# Designing a helical minibinder against a DUF2267 protein

The target, a DUF2267 domain-containing protein from Actinomycetes: MKYNEFIEAVAGRVGGSQDEAAVLAVAVLATLAERLTADEAHDLSSELPKALQGPLRGRRSRPAEAFGVDEFVRRVAERAGVGPDRARVGTRAVFATLHEAVSGGEFRDVVAQLPPEFADLIETVPRHTRAPG

The starting binder, 86 residues long: SLSEEIRRIEAEIDRLYRLREAIFRQYALQFRKIAALYRDSGNPEEMERRLRELRQEASELLDKLDEPLDEAEAKLEEAERKLAAQ

The two are predicted to dock like this:
């Protein structure tokens, strides 16, 4: 998936501009790099467009941090300059977009490092909001 | 000494990570300032152009930190391994 395609998919899921989606994507990936081992962050980044690889830089000199979903969302909100509800929406959108962008094996490896409370963030975020009927 | 070398490398890594976080914060702050400036202007094309330029500049700054951080962290890991082997 190319950079513009990734950002468009995030924007479609958050219901916002591509520029807001770019801010949220960087914030989520940078926070994910702290939550994953450095090796896993590197493996994930290798399947993403070059412009998104920098944020996924993991710190090899330290173990992965073991924070949960509330702290994850708080860090995203701080980095993106948004409120916690918007950060949560953005986090879900980026995870859903990662699921499409990377191999199924790589996405499963990422999910395997996350505690079960992340299930709500990983699950369903459609690209477009529809109201059929 | 090896212990002094480790301390110097750790200090450099800490400085680089603090700079990285400052780039994130400045980018988010400037993004919100630009968006607020153009909220009522009726010139969305100019706003989008300024936000794209901001994003590109931040990305370039972050990219410049990756190689120094990779090199410093690799040197630290090696030095710590050598110290542990003594």
């Amino acid at each position: 998936m190319k950079y513009n395609e990734f950002i468009e998919a995030v924007a479609g899921r958050v219901g916002g501009s591509q520029d807001e989606a770019a801010v949220l994507a960087v914030a989520v990936l940078a926070t994910l790099a702290e939550r994953l081992t450095a090796d896993e962050a590197h493996d994930l980044s290798s399947e993403l467009p070059k412009a998104l690889q920098g944020p996924l830089r993991g710190r090899r000199s330290r173990p992965a941090e073991a924070f949960g979903v509330d702290e994850f969302v708080r860090r995203v909100a701080e980095r993106a300059g948004v409120g916690p509800d918007r950060a949560r929406v953005g986090t879900r959108a980026v995870f859903a977009t990662l699921h499409e962008a990377v191999s199924g094996g790589e996405f499963r490896d990422v999910v395997a490092q996350l505690p079960p409370e992340f299930a709500d963030l990983i699950e369903t975020v459609p690209r477009h909001t529809r109201a059929p009927g | 000494s090896l212990s002094e070398e480790i301390r110097r490398i750790e200090a450099e890594i800490d400085r680089l990570y603090r700079l990285r976080e400052a780039i994130f914060r400045q980018y988010a702050l400037q993004f919100r300032k630009i968006a607020a400036l153009y909220r009522d202007s009726g010139n969305p094309e100019e706003m989008e152009r300024r936000l794209r330029e901001l994003r590109q500049e931040a990305s370039e700054l972050l990219d410049k930190l990756d190689e120094p951080l990779d090199e410093a962290e690799a040197k630290l890991e090696e030095a710590e391994r050598k110290l542990a082997a003594q």

The site combines a nonpolar helical surface (target Val23, Val26 and Ala30) with an arginine-rich loop running from Arg57 to Arg62. Target Asp19 and Arg79 add charges at its edges. The binder presents two helices, with helix 1 covering the nonpolar surface and both reaching the loop.

All structures and changes in binding here are predictions, not measurements. Each trial makes replacements in the best binder so far, called the reference, and is compared with it.

## Across the two binder helices

According to the structural model, Tyr27Leu/Asp66Trp/Glu73Pro, the first trial, decreases binding. In the reference, Tyr27 rests on target Val23, Asp66 grazes target Gly54 and Arg57, and Glu73 forms a salt bridge with that arginine. The variant has no reliable pose. Proline removes the charge and may disrupt helix 2, but its share of the effect is unknown.

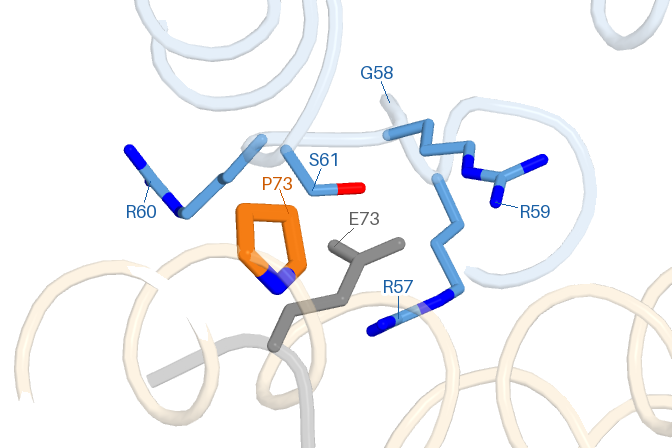
Glu73Pro overlaid on the reference pose near target Arg57 to Ser61, with the old side chain gray, the new one orange and the target blue. These views use one predicted model apiece and draw its polar contacts as dashes; the text goes by what most predictions agree on, which may be fewer bonds.

Our model suggests that Tyr17Glu/Phe24Ala/Phe31Tyr hinders recognition of the target. These helix 1 rings lie against the target: Tyr17 on Arg59, Phe24 on Val26 and Ala30, and Phe31 on Asp19, Glu20 and Val23. Removing two rings plausibly costs buried surface, though the variant's placement is too uncertain to tell.

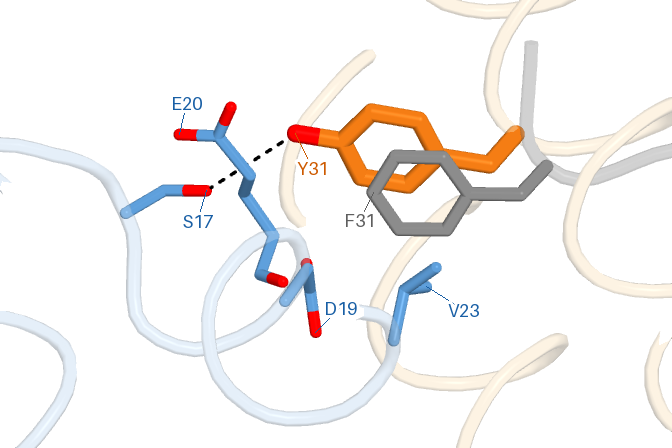
Phe31Tyr beside target Asp19, Glu20 and Val23.

With Ile13Phe/Glu21Phe/Leu51Tyr in place, predicted binding falls. Ile13 only brushes target Arg59, Leu51 touches target Asp19, and Glu21 pairs with target Arg79 while sitting near the like-charged target Glu34. Phe21 would remove both that repulsion and the salt bridge, and no dependable complex emerges.

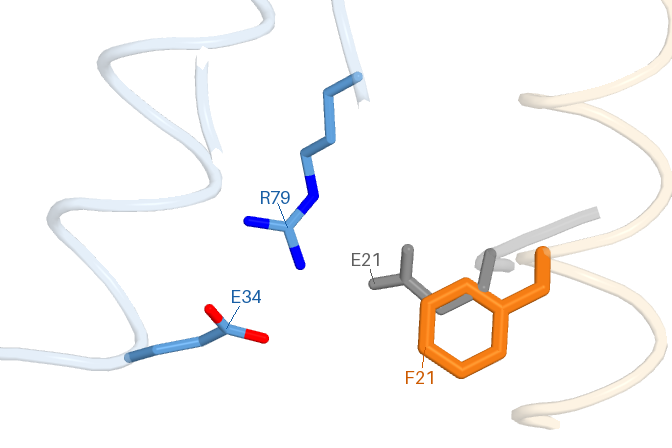
Glu21Phe overlaid on the reference pose, with target Glu34 and Arg79.

Adding Arg20Tyr/Glu48His/Glu73Lys should make binding weaker. Arg20 hydrogen-bonds to the target backbone at Gly54 and Pro55, and Glu48 lies near the like-charged target Asp19. The new pose is unresolved, but Lys73 would face target Arg57 with a positive charge, perhaps outweighing any relief at position 48.

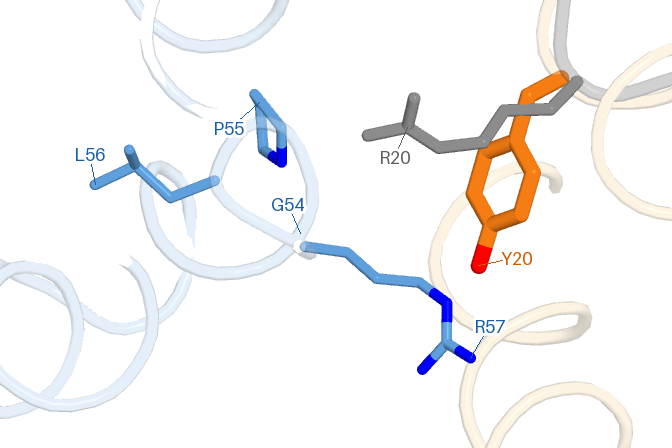
Arg20Tyr overlaid on the reference pose, with target Gly54 to Arg57.

## The arginine-rich loop

In the model, Asp14Asn/Leu69Arg/Asp70Asn decreases binding. Asp14 and Asp70 form salt bridges with target Arg59 and Arg57 respectively, and Leu69 leans on the latter. The variant cannot be placed with confidence. Neutralizing two acids and adding a base probably suits this positive loop poorly.

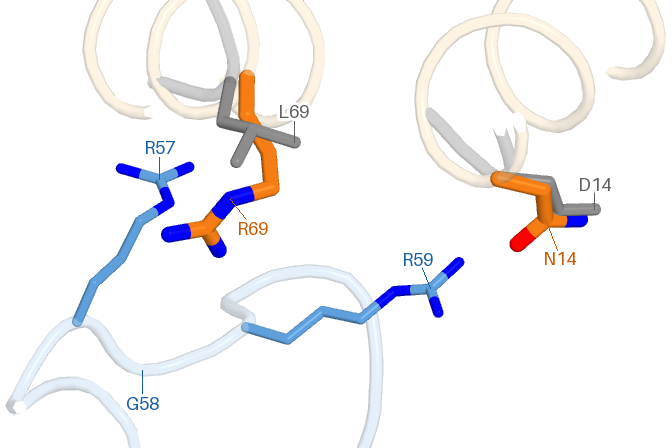
Leu69Arg and Asp14Asn overlaid on the reference pose, with target Arg57 to Arg59.

Our model suggests that Glu73Ala alone hinders recognition. Alanine cannot keep the helix 2 salt bridge to target Arg57, and the pose becomes uncertain. Since alanine favors helices, the lost interaction is a likelier cause than a damaged fold.

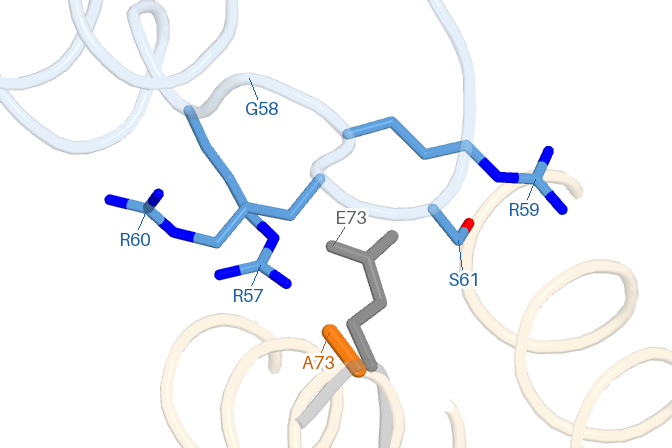
Glu73Ala overlaid on the reference pose, with target Arg57 to Ser61.

With Tyr17His in place, predicted binding rises sharply, and this variant becomes the reference. Where tyrosine lay on target Arg59, histidine touches target Gly58 and hydrogen-bonds to the backbone of Arg57 and Gly58. Its small, polar ring seems suited to exposed loop backbone.

The whole binder also shifts. Glu10 gains contact with target Ser61, Arg20 settles on target Gly54, and Phe24 trades target Ala30 for Val23. The Asp14 salt bridge to target Arg59 and the Arg20 hydrogen bond to target Pro55 are lost.

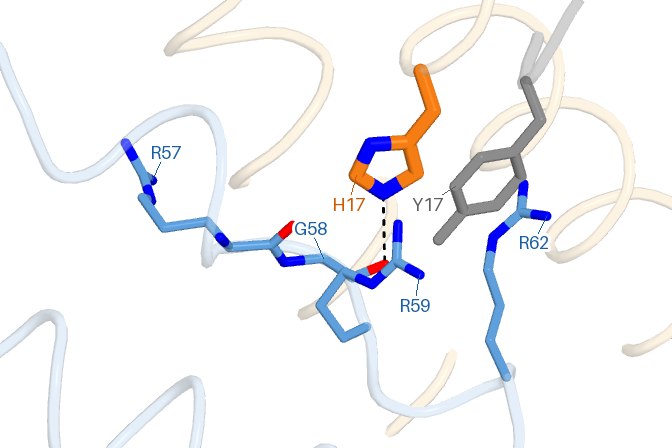
Tyr17His among target Arg57, Gly58, Arg59 and Arg62.

Adding Glu73Ala to this reference should make binding weaker. Glu73 now rests on target Gly58, whereas alanine makes no lasting contact. His17 also loses its packing on that glycine, and new contacts from Ile13 to target Gly58 and Leu76 to target Arg60 apparently do not compensate.

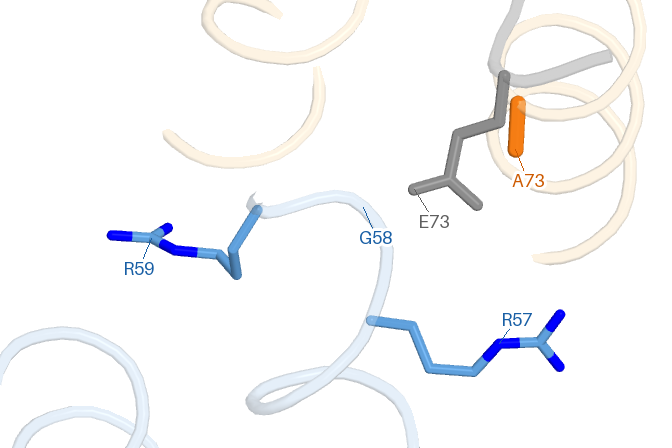
Glu73Ala near target Arg57, Gly58 and Arg59.

## Helix 1 and its neighbors

According to the structural model, Tyr27Asn/Glu77Gln greatly decreases binding. Tyr27 hydrogen-bonds to target Asp19 and covers target Val23, while Glu77, on helix 2, pairs with target Arg60. No trustworthy pose remains. Asparagine probably lacks the ring's reach, and glutamine lacks the acid's charge.

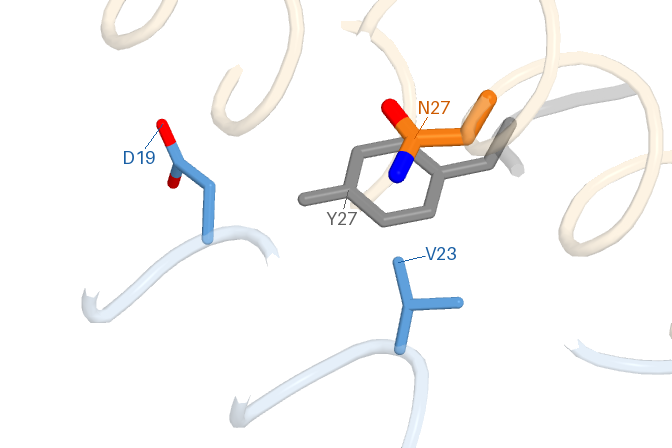
Tyr27Asn beside target Asp19 and Val23.

Our model suggests that Ala28Trp severely hinders recognition. Alanine's methyl group sits directly against target Val23. With tryptophan the binder finds no convincing position, which suggests there is no room here for a large ring.

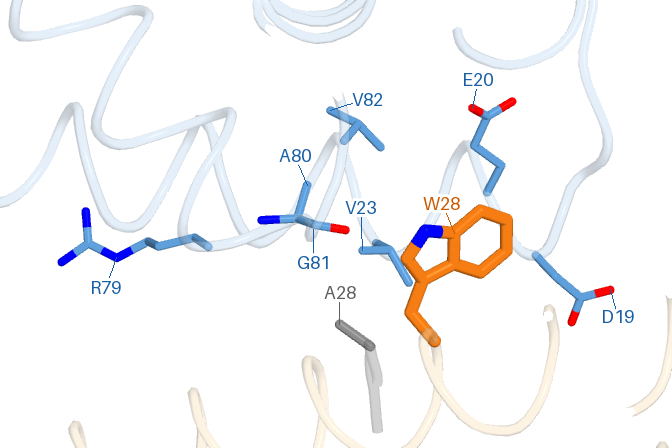
Ala28Trp near target Val23 and Arg79 to Val82.

With Arg20Leu in place, predicted binding falls steeply. Arg20 lies against target Gly54, and the leucine variant's pose is unclear. A shorter, branched side chain may cover this spot poorly, though one contact hardly explains so large a loss.

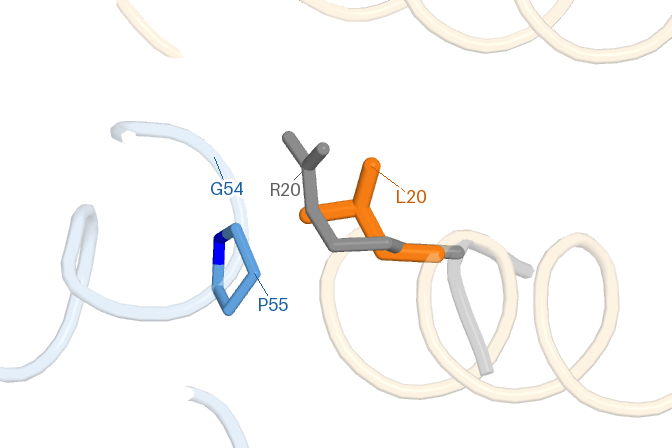
Arg20Leu overlaid on the reference pose, with target Gly54 and Pro55.

Adding His17Leu/Tyr27Lys should make binding much weaker. Leucine cannot reproduce histidine's hydrogen bonds to the target loop. Lysine might pair with target Asp19, but gives up the ring over target Val23. Without a credible pose, the two effects cannot be separated.

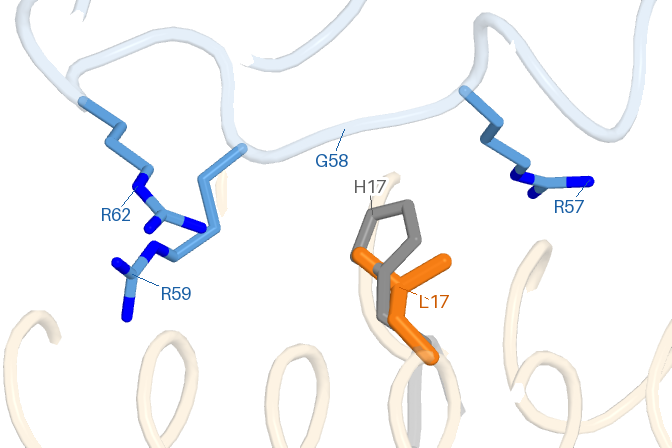
His17Leu with target Arg57, Gly58, Arg59 and Arg62.

In the model, Arg20Phe/Phe24Ala/Arg32His greatly decreases binding. Arg20 and Arg32 touch target Gly54 and Gly81 respectively, while Phe24 spans target Val23, Val26, Ala27 and Arg79. The variant's placement is unreliable. Alanine may leave a central hollow, but this trial cannot judge the replacements individually.

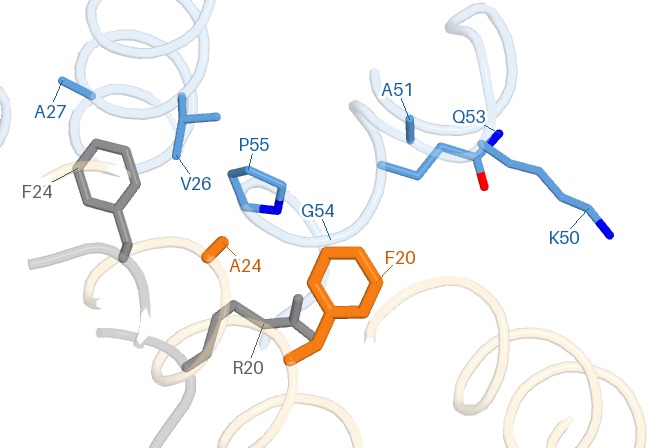
Phe24Ala and Arg20Phe near target Val26, Ala27, Gly54 and Pro55.

Our model suggests that Phe31Tyr/Arg32Thr/Glu73Pro strongly hinders recognition. The original residues rest on the target: Phe31 on Asp19 and Glu20, Arg32 on Gly81, and Glu73 on Gly58. No firm pose results. Proline in helix 2 is again a suspect, so little can be concluded about the added hydroxyl at 31 or the shorter side chain at 32.

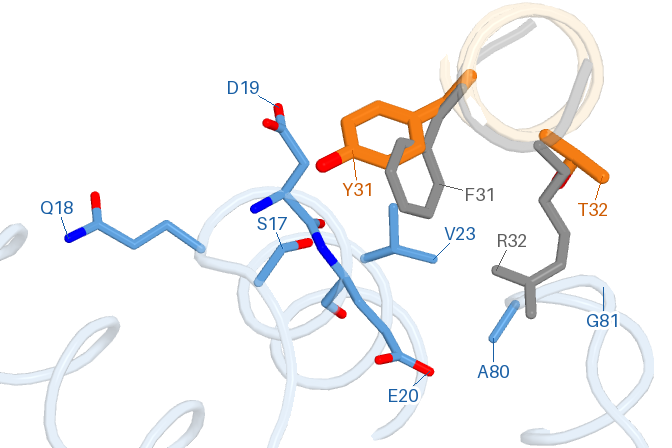
Phe31Tyr and Arg32Thr overlaid on the reference pose, with target Asp19, Glu20 and Gly81.

With Glu21Lys/Phe24Leu/Glu73Asp in place, predicted binding falls a long way, and the pose is undefined. Lysine would turn the salt bridge with target Arg79 into repulsion. Leucine and aspartate also offer less reach, toward the target's valines and Gly58 respectively, so all three may contribute.

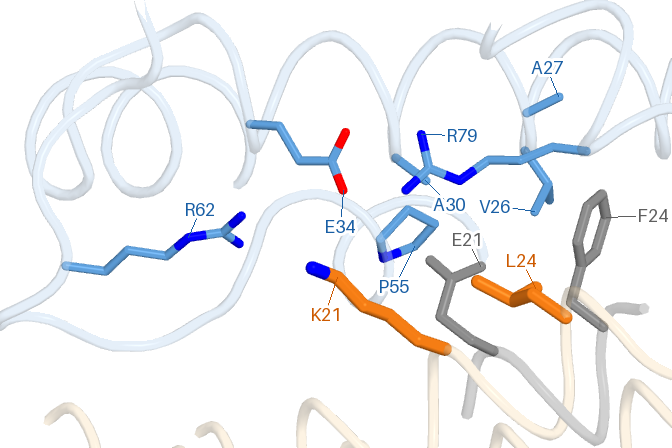
Phe24Leu and Glu21Lys near target Val26, Glu34 and Arg79.

## Helix 2 and the loop

Adding Leu51Met/Glu73Ala should make binding much weaker. Methionine keeps leucine's contact with target Asp19, but Ala73 lets go of target Gly58, and Ala28 parts from target Val23. The loss exceeds that from Glu73Ala alone, hinting that Met51 adds a cost.

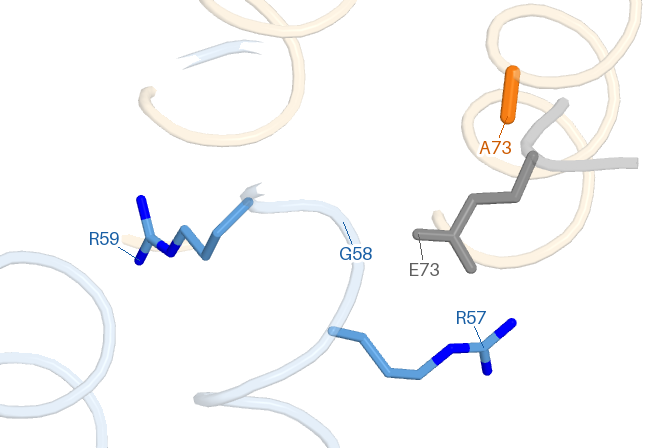
Glu73Ala alongside target Arg57 to Arg59.

According to the structural model, Asp63Glu/Leu69Tyr increases binding, and both replacements enter the reference. Position 63 makes no sustained contact before or after. Leu69 only skims target Gly58, whereas tyrosine lies against target Arg57, a favorable pairing of ring and arginine that makes it the likelier contributor.

Nearby, Glu73 exchanges its contact with target Gly58 for a salt bridge to Arg57. Ile13 reaches target Gly58 and Arg20 reaches target Pro55, while His17 loses its hydrogen bond to Gly58.

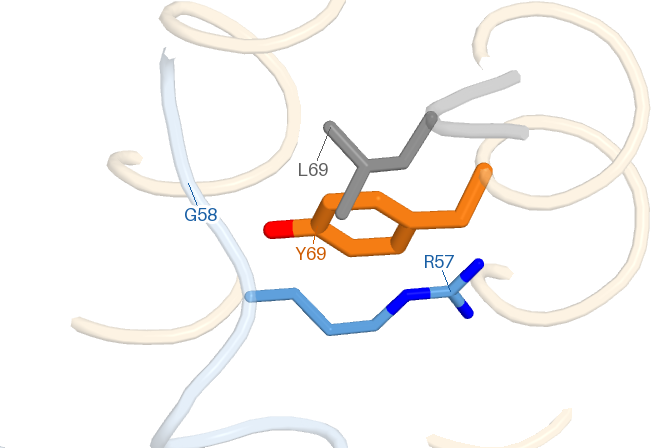
Leu69Tyr beside target Arg57 and Gly58.

## Helix 1 from the loop to the valines

Our model suggests that His17Phe greatly hinders recognition. Phenylalanine touches target Gly58 but cannot make histidine's hydrogen bond to the target Arg57 backbone. Phe24 also loses target Val23, Ala27 and Arg79, although Arg32 gains a hydrogen bond to the target Ala80 backbone. Histidine thus appears to help position the whole helix.

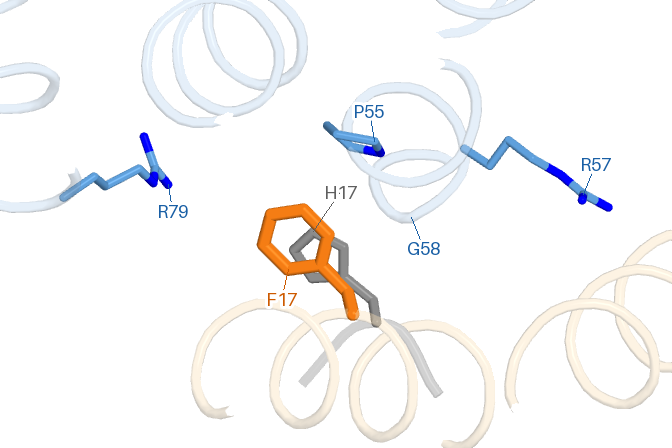
His17Phe near target Pro55, Arg57, Gly58 and Arg79.

With Arg20Phe/Phe24Met/Glu67Asp in place, predicted binding rises, and all three are kept. Phe20 retains arginine's contacts with target Gly54 and Pro55 and extends to Val26. Met24 holds target Val23 and Val26 but releases Ala27 and Arg79, while position 67 still makes no steady contact. Elsewhere, Tyr27 packs against target Asp19, Arg32 hydrogen-bonds to the target Ala80 backbone, and Arg55 moves its packing from target Asp19 to Gln18.

Phe20 fared badly earlier alongside Ala24 and His32, so its context probably matters. Flexible methionine may accommodate the new ring while still covering the valines, though no trial isolates this.

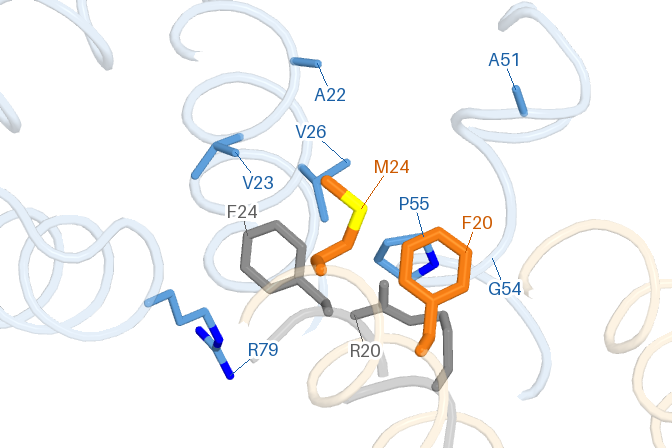
Arg20Phe and Phe24Met near target Val23, Val26, Gly54 and Pro55.

## The complete interface

The best design carries Tyr17His/Arg20Phe/Phe24Met/Asp63Glu/Glu67Asp/Leu69Tyr. It is predicted to bind far better than the start, with a confidently modelled interface.

Its sequence: SLSEEIRRIEAEIDRLHRLFEAIMRQYALQFRKIAALYRDSGNPEEMERRLRELRQEASELLEKLDDPYDEAEAKLEEAERKLAAQ

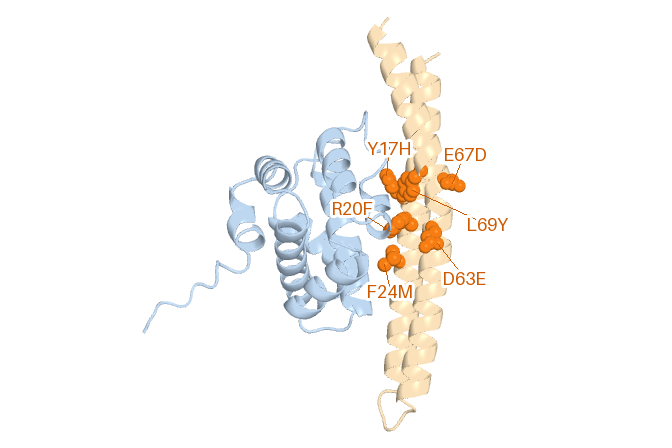
The final complex, with the target pale blue, the binder pale orange and the replaced side chains as orange spheres.

On helix 1, the predictions favor histidine at 17, hydrogen-bonded to the target Arg57 backbone, over tyrosine or phenylalanine. They favor Phe20 and Met24 together over the target's nonpolar surface, with a small residue at 28 against target Val23. Tyr27 and Phe31 cover target Val23 and Asp19, though neither was tested alone.

Around that core, the models favor acids facing the target's arginines: Asp14 with Arg62, Glu21 with Arg79, Asp70 and Glu73 with Arg57, and Glu77 with Arg60. Of these, only Glu73 was tested by itself. Tyr69 adds a ring against target Arg57 and a hydrogen bond to the target Gly54 backbone, while binder Arg55 pairs with target Asp19.

The clearest things to avoid, by these predictions, are phenylalanine at 17, leucine at 20, tryptophan at 28 and alanine at 73. Combined replacements also argue, less directly, against alanine at 24, proline in helix 2 and positive charges facing the target's arginines.